# Supplementary Note: Substitutions in a Nanobody Directed at a DUF7768 Domain-Containing Protein

## Starting design and its interface

The target was a DUF7768 domain-containing protein from Eubacteriales, possibly one domain of a longer sequence. The binder was a nanobody of 112 residues. All structures and binding outcomes described here were computed; none was measured in an experiment.

Target sequence: MKRPWAYVCATNDTNSKTLRGYCRTIFQCGYVPVCPRLQDGQFIVLENPDERHAFNEILRDKLLRCTVLVVCGKHSDATTNAEVGLAKKYSKVLTTLDGVLQAAEKGEILTD

Starting binder sequence: EVQLVESGGGLVQAGGSLRLSCVASGIGADLKYMAWYRQPPGNERDWVATIIGEKIKYADSVKGRFTVSRDNAKNTLYLQMNSLEPEDTATYYCWDLRNAIWGQGTLVTVSS

Here is the predicted structure of the unmutated complex.
Amino acid sequence: MKRPWAYVCATNDTNSKTLRGYCRTIFQCGYVPVCPRLQDGQFIVLENPDERHAFNEILRDKLLRCTVLVVCGKHSDATTNAEVGLAKKYSKVLTTLDGVLQAAEKGEILTD
Amino acid sequence: EVQLVESGGGLVQAGGSLRLSCVASGIGADLKYMAWYRQPPGNERDWVATIIGEKIKYADSVKGRFTVSRDNAKNTLYLQMNSLEPEDTATYYCWDLRNAIWGQGTLVTVSS
Repeated sequence: MKRPWAYVCATNDTNSKTLRGYCRTIFQCGYVPVCPRLQDGQFIVLENPDERHAFNEILRDKLLRCTVLVVCGKHSDATTNAEVGLAKKYSKVLTTLDGVLQAAEKGEILTD
Repeated sequence: EVQLVESGGGLVQAGGSLRLSCVASGIGADLKYMAWYRQPPGNERDWVATIIGEKIKYADSVKGRFTVSRDNAKNTLYLQMNSLEPEDTATYYCWDLRNAIWGQGTLVTVSS
């Protein structure tokens, strides 16, 4: 059975160790974690406007390919607000780390 | 604010045992969604175990040797480590999956 793809939505100031922790939690709950900042951000130079534009397009494309968006952490910023907006616009399952953990406790996967 | 404090690390000979503690404190602190990680000297932080409610999963490298338990009255998570090997040498951290909080770590050194 294929794991649904879950976008890792976190504030810009979330460090890589914390992002890896979120990804591990989401993976252990039965999803494929998608975190472009942790994955694609390793080789993209965001100070270059063309590369920043490409990264934003990659991020948006990967988000839209996910069925679930998981809001991680207690805080929001302009980035998380925009990503939540996209998830609502395209009818993605919108949840939190607490939501995926509660579902996992019951042996469930959150899907549309 | 939730805080996590690990203790119980030290020097132990190969084949020996050690029990680590992680005390959770602060408003909203509980032990429902927790993890143990370890960071060997000069290496990245590695996953050891994850606790999701009543379900506990272990990394293959520690299965059968390490056991997680908790004492909710003391708000303390335990990691019982048996049959220790030099490869278990690391700083051990507890992690709160819901609140995204790390402890400060406790050093375990296993000598041959």

Residues were numbered sequentially along each chain, not by an antibody numbering scheme.

In its modelled pose, the starting nanobody sat mainly on helical parts of the target. From CDR1, binder Lys32 formed a salt bridge with target Glu105, while binder Tyr33 packed on target Leu101 and hydrogen-bonded to Glu105. From CDR2, Thr50 hydrogen-bonded to target Gln28, Ile52 packed on Leu101 and Glu105, and Lys55 hydrogen-bonded to the backbone of Ala104. CDR3 supplied Trp95 against target Gly21 and Tyr22, Leu97 against Thr25 and Leu101, Arg98 in a salt bridge with Asp98, Asn99 against Lys74, and Ala100 against Tyr22. Among framework residues, Tyr37 and Trp47 met target Arg24, and Arg45 lay near the like-charged Lys17.

Each variant below was built on the running best at that point and compared with it.

## p.Leu31Val + p.Lys55His

Both substitutions were made in the starting design. Leu31, in CDR1, had no steady contact with the target. Lys55, in CDR2, hydrogen-bonded through its side chain to the backbone of target Ala104. Variant p.Leu31Val + p.Lys55His is annotated as affinity-enhancing by prediction, and it became the running best. His55 hydrogen-bonded to the backbone of target Glu105 and also packed on that residue, while Ile52 gained packing on Ala104. Histidine combines a ring with polar nitrogens, which may explain the added packing. Val31 still touched nothing steadily, but the pair was not separated.

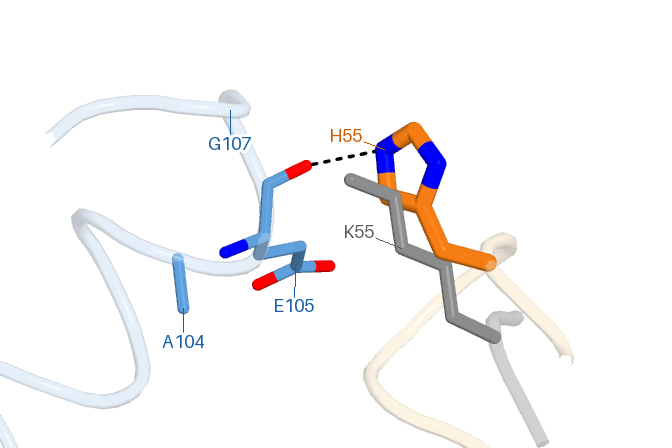
Close-up of p.Lys55His, with the old side chain in gray, the new one in orange, and target residues Ala104, Glu105 and Gly107 in blue. Only one of the repeated predictions is pictured each time, with dashes for its possible hydrogen bonds; the text counts only contacts that most of the models share.

## p.Ile52Leu + p.Ala100Glu

Ile52, in CDR2, packed on target Ala104 and Glu105. Ala100, in CDR3, packed on target Gly21 and Tyr22. Now, when it comes to p.Ile52Leu + p.Ala100Glu, predicted binding to the target gets worse, so neither substitution was carried forward. Leu52 kept Ala104 but lost Glu105, whereas Glu100 still packed on Gly21 and Tyr22. Nearby, Tyr37 lost its hydrogen bond to target Arg24, although Trp95 and Trp102 now packed on that arginine. A charged side chain is probably less at ease than a small apolar one against Tyr22, but the share due to each substitution is unknown.

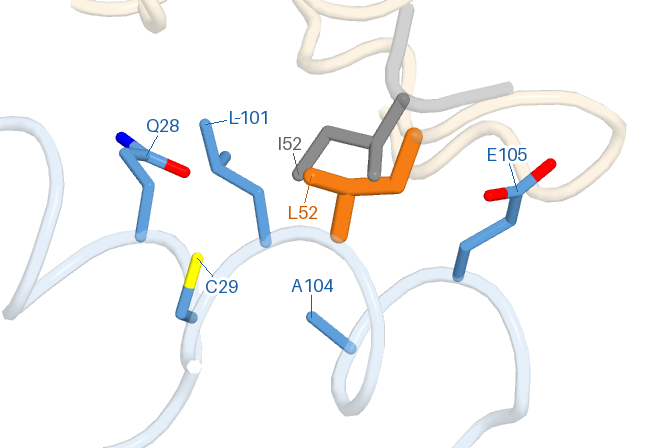
Close-up of p.Ile52Leu, with target residues Gln28, Cys29, Leu101, Ala104 and Glu105.

## p.Tyr33Ala + p.Arg98Lys

Tyr33, in CDR1, packed on target Leu101 and hydrogen-bonded to Glu105. Arg98, in CDR3, packed on target Asp98 and Leu101 and formed a salt bridge with Asp98. The p.Tyr33Ala + p.Arg98Lys variant is predicted to show much weaker binding than the running best, which stayed unchanged. The model gave no reliable placement for the pair, so no new contacts can be described. Alanine has neither the ring nor the hydroxyl of tyrosine, a plausible cause, while lysine at least keeps the positive charge. The pair does not show which change mattered more.

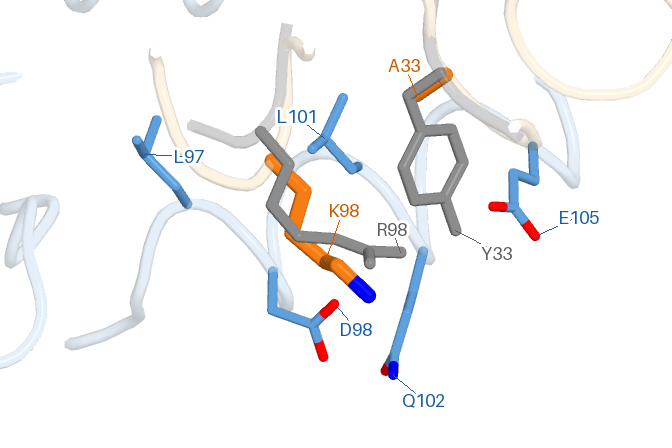
Close-up of p.Tyr33Ala and p.Arg98Lys, with target residues Leu97, Asp98, Leu101, Gln102 and Glu105.

## p.Lys32Asn + p.His55Tyr

Both positions faced target Glu105. Lys32, in CDR1, held it in a salt bridge, and His55, in CDR2, packed on it and hydrogen-bonded to its backbone. It seems that p.Lys32Asn + p.His55Tyr, when placed in the running best, is strongly unfavorable to predicted binding. Lys32 and His55 were therefore retained. The binding pose could not be modelled with confidence, leaving the new contacts unknown. Asparagine carries no charge to pair with Glu105, which may have contributed; the effect of tyrosine at position 55 cannot be separated from it.

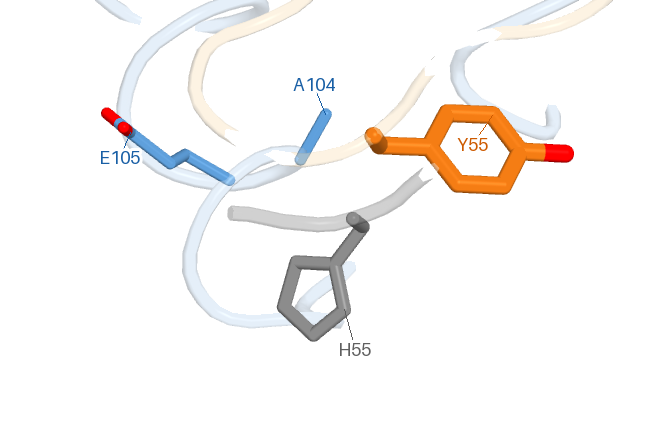
Close-up of p.His55Tyr, with target residues Ala104 and Glu105.

## p.Gly53Tyr + p.Trp95Leu

Gly53, in CDR2, made only marginal contact with target Glu105. Trp95, in CDR3, packed on target Gly21. The model suggests that p.Gly53Tyr + p.Trp95Leu leaves affinity for the target much lower than before, and the running best stood. Neither new side chain could be assigned trustworthy contacts. The substitutions put a bulky residue where there had been no side chain and removed a broad aromatic one from CDR3. Either change in size could plausibly disturb the interface, and the pair does not tell them apart.

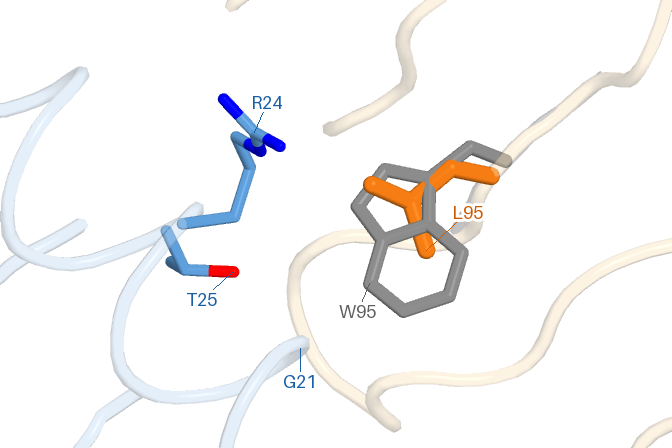
Close-up of p.Trp95Leu, with target residues Gly21, Arg24 and Thr25.

## p.Tyr33Gly + p.Ala100Met

Tyr33 again supplied packing on target Leu101 and a hydrogen bond to Glu105, while Ala100 packed on Gly21 and Tyr22. Introduced into this binder, p.Tyr33Gly + p.Ala100Met is a predicted setback for binding, and neither substitution was kept. Gly33 had no steady contact with the target. Met100 packed on the same two residues as alanine had. Around them, Lys32 exchanged its salt bridge with Glu105 for packing, His55 moved from Glu105 to Gly107, and Lys57 came near the like-charged target Arg3. The loss of tyrosine's side chain is a likely contributor, though methionine's own effect remains unresolved.

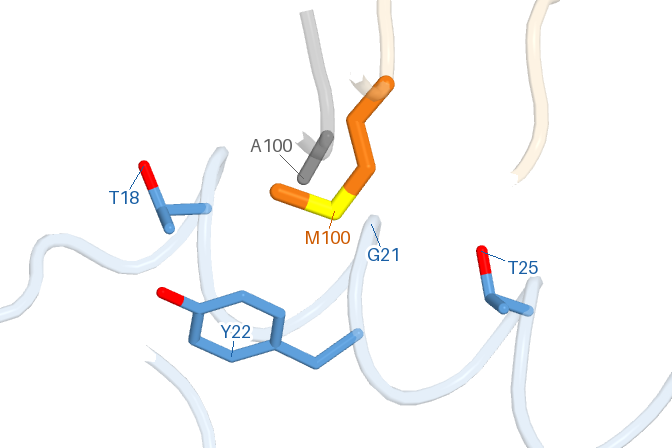
Close-up of p.Ala100Met, with target residues Thr18, Gly21, Tyr22 and Thr25.

## p.Tyr33Leu

This single substitution replaced the CDR1 tyrosine that packed on target Leu101 and hydrogen-bonded to Glu105. Variant p.Tyr33Leu is annotated as strongly affinity-lowering by prediction, so Tyr33 remained. No dependable pose was obtained, and the contacts of Leu33 are unknown. Leucine is apolar and cannot replace the side-chain hydrogen bond to Glu105, which is a reasonable explanation. The contacts do not show why the predicted loss was larger than for the pair containing glycine here.

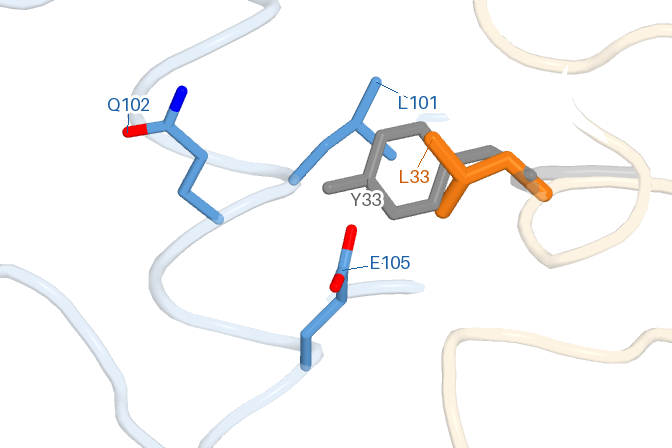
Close-up of p.Tyr33Leu, with target residues Leu101, Gln102 and Glu105.

## p.Ala100Val

Ala100, in CDR3, packed on target Gly21 and Tyr22. Now, when it comes to p.Ala100Val on its own, predicted binding to the target gets better, and Val100 was carried forward in the new running best. Valine packed on the same two residues, with no other change in contacts. Its larger apolar side chain probably offers more surface to Gly21 and Tyr22 than alanine's single methyl group.

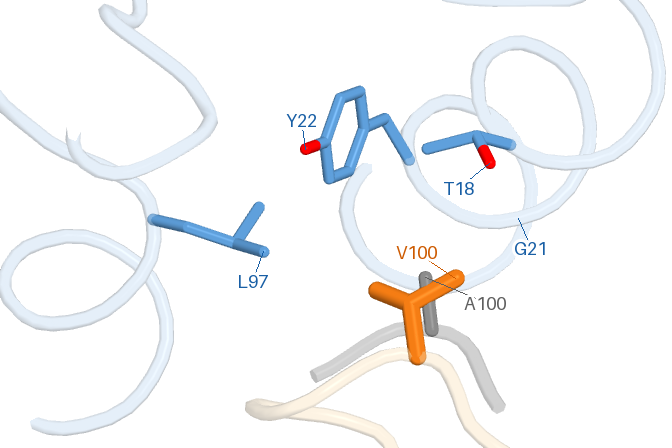
Close-up of p.Ala100Val, with target residues Thr18, Gly21, Tyr22 and Leu97.

## p.Trp95Ser

Trp95, in CDR3, packed on target Gly21 and Arg24. The p.Trp95Ser variant is predicted to show much weaker binding than the running best, which kept its tryptophan. The interface could not be placed with confidence. Serine is small and polar, and it lacks the broad aromatic surface that tryptophan laid against Gly21 and Arg24; that loss is the likely reason.

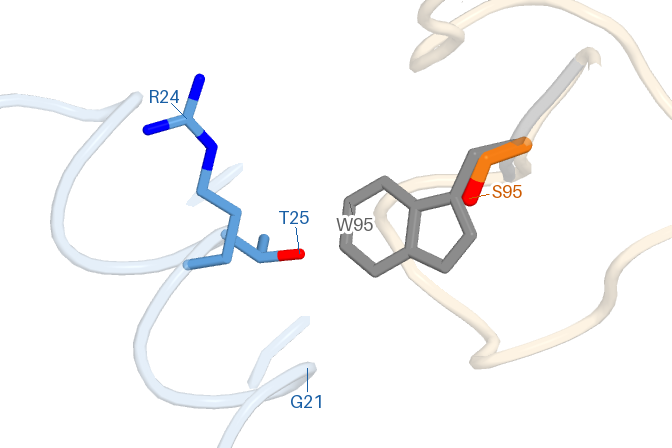
Close-up of p.Trp95Ser, the variant laid onto the earlier design's pose, with target residues Gly21, Arg24 and Thr25.

## p.Asp30Ser + p.Leu97Arg

Asp30, in CDR1, had no steady contact with the target. Leu97, in CDR3, packed on target Thr25 and Leu101, and its backbone hydrogen-bonded to Thr25. It seems that p.Asp30Ser + p.Leu97Arg, when placed in the running best, is strongly unfavorable to predicted binding; both original residues stayed. The model settled on no credible interface for the pair. A long, charged arginine is a poor substitute for leucine beside Leu101, which makes position 97 the more likely source of trouble, although the pair alone does not prove it.

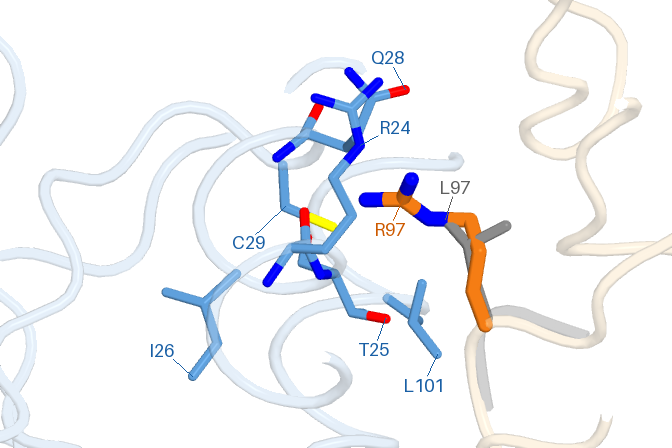
Close-up of p.Leu97Arg, the variant laid onto the earlier design's pose, with target residues Arg24, Thr25, Ile26, Gln28, Cys29 and Leu101.

## p.Leu97Ala + p.Arg98Glu

These CDR3 neighbors both packed on target Leu101. Leu97 also met Thr25 through packing and a backbone hydrogen bond, and Arg98 packed on Asp98 and formed a salt bridge with it. The model suggests that p.Leu97Ala + p.Arg98Glu leaves affinity for the target much lower than before, so the running best did not change. No reliable new contacts emerged. Alanine shortens the apolar side chain, and glutamate puts a negative charge near the negative Asp98. Both are plausible causes, but their shares are unknown.

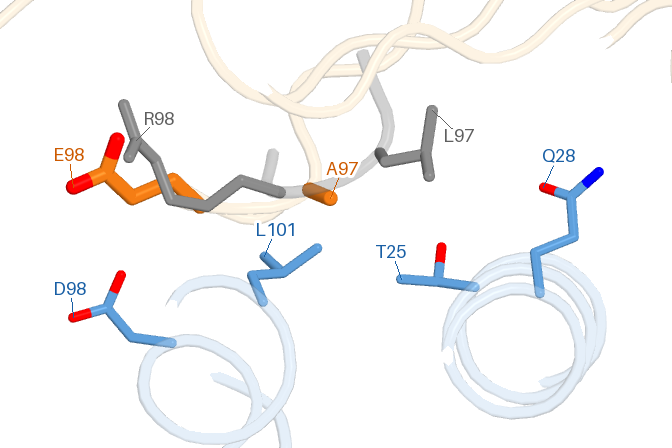
Close-up of p.Leu97Ala and p.Arg98Glu, with target residues Thr25, Gln28, Asp98 and Leu101.

## p.Glu54Asp

Glu54, in CDR2, had no steady contact with the target. Introduced into this binder, p.Glu54Asp is a neutral change for predicted binding, and the running best kept glutamate. Asp54 made no steady contact either. The two residues carry the same charge and differ by little in length, so a negligible effect at a position away from the interface is unsurprising.

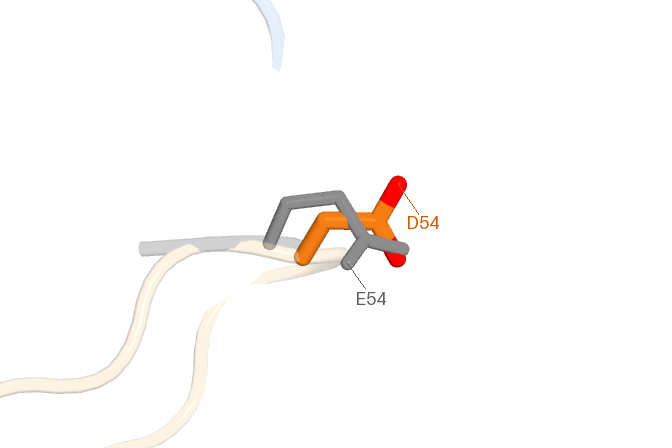
Close-up of p.Glu54Asp, with no target residue near enough to be drawn.

## p.Thr50Ala + p.Leu97Val

Thr50, in CDR2, packed on target Gln28 and hydrogen-bonded to it. Leu97 packed on Thr25 and Leu101, with a backbone hydrogen bond to Thr25. Variant p.Thr50Ala + p.Leu97Val is annotated as strongly affinity-lowering by prediction, and neither substitution was carried forward. The complex was not modelled confidently enough to assign contacts. Alanine lacks the hydroxyl that threonine could offer Gln28, and valine is shorter than leucine; either could have contributed.

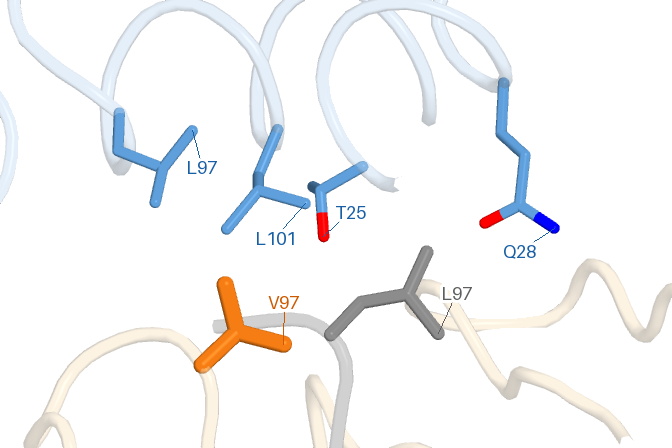
Close-up of p.Leu97Val, with target residues Thr25, Gln28, Leu97 and Leu101.

## p.Gly53Asn

Gly53 lay at the edge of the interface, only just within reach of target Glu105. Now, when it comes to p.Gly53Asn, predicted binding to the target gets worse, so glycine was retained. Asn53 packed on Glu105, and Tyr37 gained packing on Arg24, but Arg98 lost its salt bridge with Asp98. The added contacts do not account for the decline. One possibility is that this spot accommodates a side chain poorly.

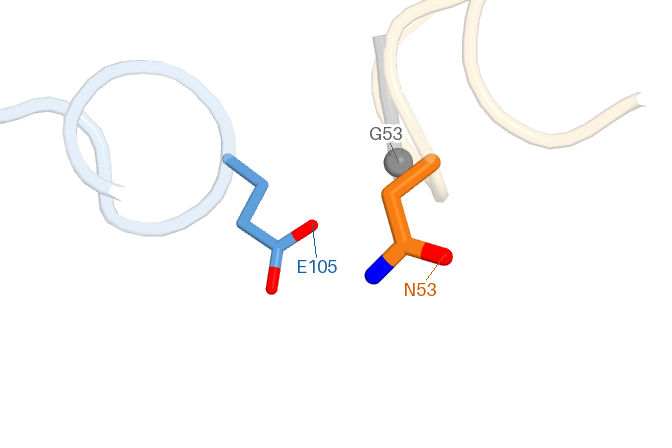
Close-up of p.Gly53Asn, with target residue Glu105.

## p.Asp30Ser + p.Val100Ile

Asp30 still had no steady contact with the target, and Val100 packed on target Gly21 and Tyr22. The p.Asp30Ser + p.Val100Ile variant is predicted to show stronger binding than the running best, and both substitutions were carried forward. Ser30 also made no steady contact, while Ile100 packed on the same two residues as valine. Isoleucine's extra apolar bulk may have helped there, though serine's contribution was not isolated. The salt bridge between Arg98 and Asp98 was absent, so the predicted gain did not depend on it.

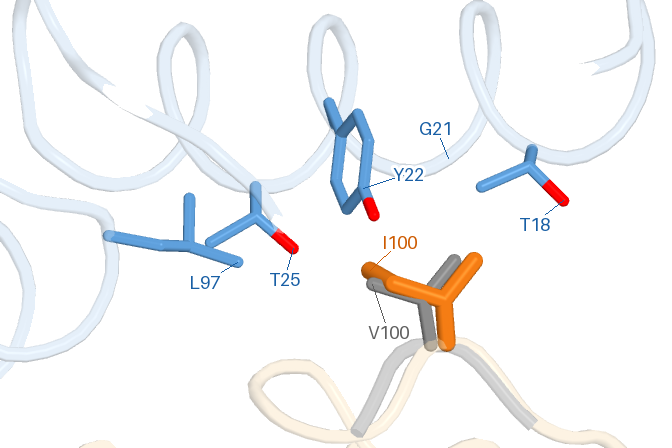
Close-up of p.Val100Ile, with target residues Thr18, Gly21, Tyr22, Thr25 and Leu97.

## p.Arg98Tyr

In the new running best, Arg98 packed on target Asp98 and Leu101 without a salt bridge. It seems that p.Arg98Tyr, when placed in the running best, is unfavorable to predicted binding, and arginine was kept. Tyr98 packed on the same two residues, so the listed contacts alone do not explain the result. The loss of a positive charge close to the negative Asp98 is a possible reason.

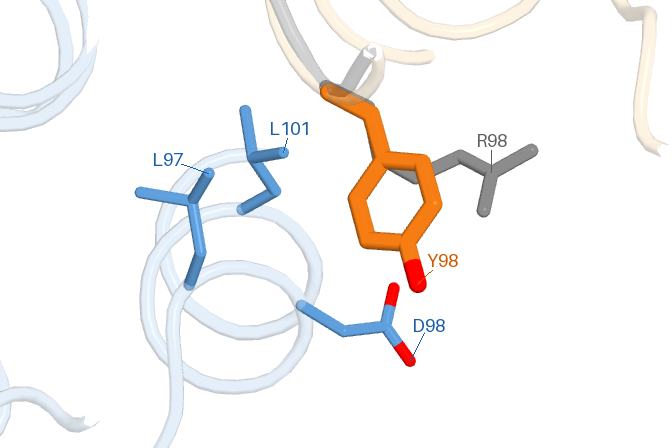
Close-up of p.Arg98Tyr, with target residues Leu97, Asp98 and Leu101.

## p.Leu97Phe + p.Ile100Gly

Leu97 packed on target Thr25 and Leu101 and made its backbone hydrogen bond to Thr25. Ile100 packed on Gly21 and Tyr22. The model suggests that p.Leu97Phe + p.Ile100Gly leaves affinity for the target much lower than before, and the running best was unchanged. Contacts for the new residues could not be established. Glycine removes the whole apolar side chain at position 100, a likely contributor, while phenylalanine may be too large for leucine's place. The pair leaves the balance open.

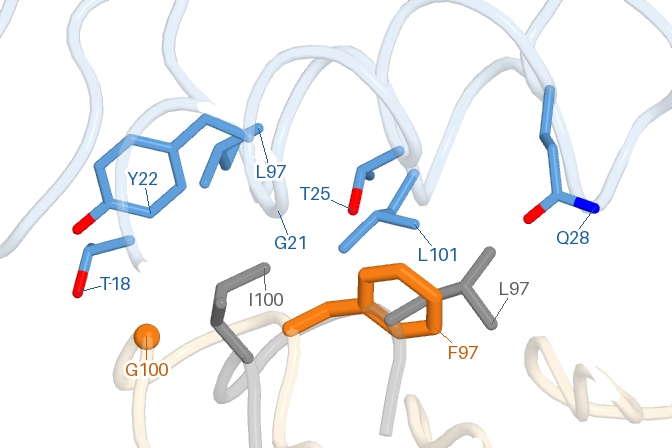
Close-up of p.Leu97Phe and p.Ile100Gly, with target residues Thr18, Gly21, Tyr22, Thr25, Gln28, Leu97 and Leu101.

## p.Leu97Val

Tested here alone, this substitution replaced the leucine that packed on target Thr25 and Leu101 and hydrogen-bonded through its backbone to Thr25. Introduced into this binder, p.Leu97Val is a large predicted setback for binding, and Leu97 remained. Val97 kept the backbone hydrogen bond and the packing on Thr25 but lost Leu101; Lys32 also stopped packing on Glu105. Valine's shorter side chain probably gives up apolar contact that leucine supplied.

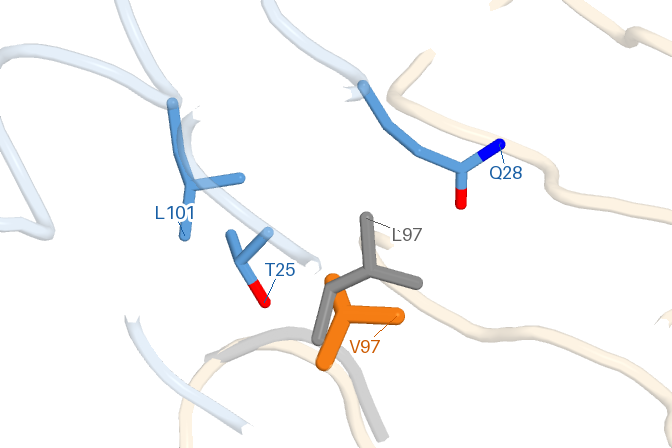
Close-up of p.Leu97Val, with target residues Thr25, Gln28 and Leu101.

## Final design

The overall best was the running best carrying p.Asp30Ser, p.Leu31Val, p.Lys55His and p.Ala100Ile relative to the start. Its predicted binding was far better than that of the starting design, and its interface was modelled with confidence.

Final binder sequence: EVQLVESGGGLVQAGGSLRLSCVASGIGASVKYMAWYRQPPGNERDWVATIIGEHIKYADSVKGRFTVSRDNAKNTLYLQMNSLEPEDTATYYCWDLRNIIWGQGTLVTVSS

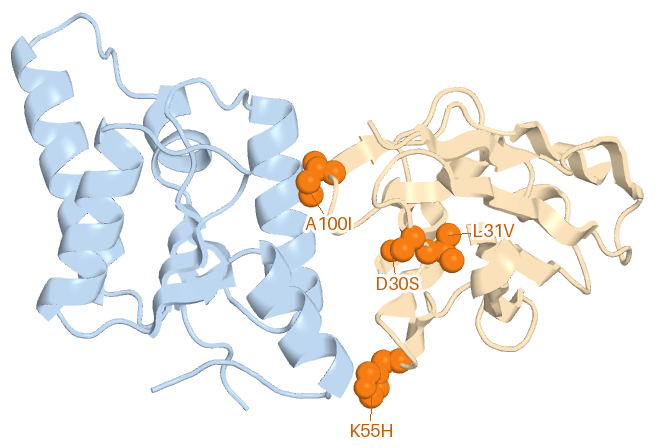
The whole final complex, with the target in pale blue, the binder in pale orange, and the side chains that differ from the start as orange spheres.

## What this target wants from a binder

The predictions favored a CDR3 that presents apolar and aromatic surface to the target's helices. Tryptophan at binder position 95 suited Gly21 and Arg24; serine alone brought a large predicted loss. Leucine at position 97 suited Thr25 and Leu101, and even the modest change to valine was costly on its own. At position 100, against Gly21 and Tyr22, valine alone improved on alanine, and isoleucine came with a further gain, though alongside Ser30. Glutamate, methionine and glycine there appeared only in pairs predicted to be worse, so their separate effects are unknown.

Around target Glu105, the predictions favored side chains able to form polar contacts. Tyr33 combined a ring with a hydrogen bond, and leucine was a poor replacement. Lys32 offered a matching positive charge, and His55 offered both packing and a hydrogen bond, but these two positions were tested only in pairs. Arginine at position 98, near target Asp98, was favored over tyrosine, even without a lasting salt bridge.

Thr50 and Ile52 made consistent contacts, but their replacements were never tested alone. Glycine was preferred to asparagine at position 53, a warning against filling that spot merely to gain a contact. Position 54 tolerated a conservative change, and serine at position 30 was compatible with the best design.

Overall, the predictions advise keeping Tyr33, Trp95 and Leu97, placing a branched apolar residue at position 100, and avoiding the loss of positive charge near Asp98. Whether any of these designs binds in reality remains unknown.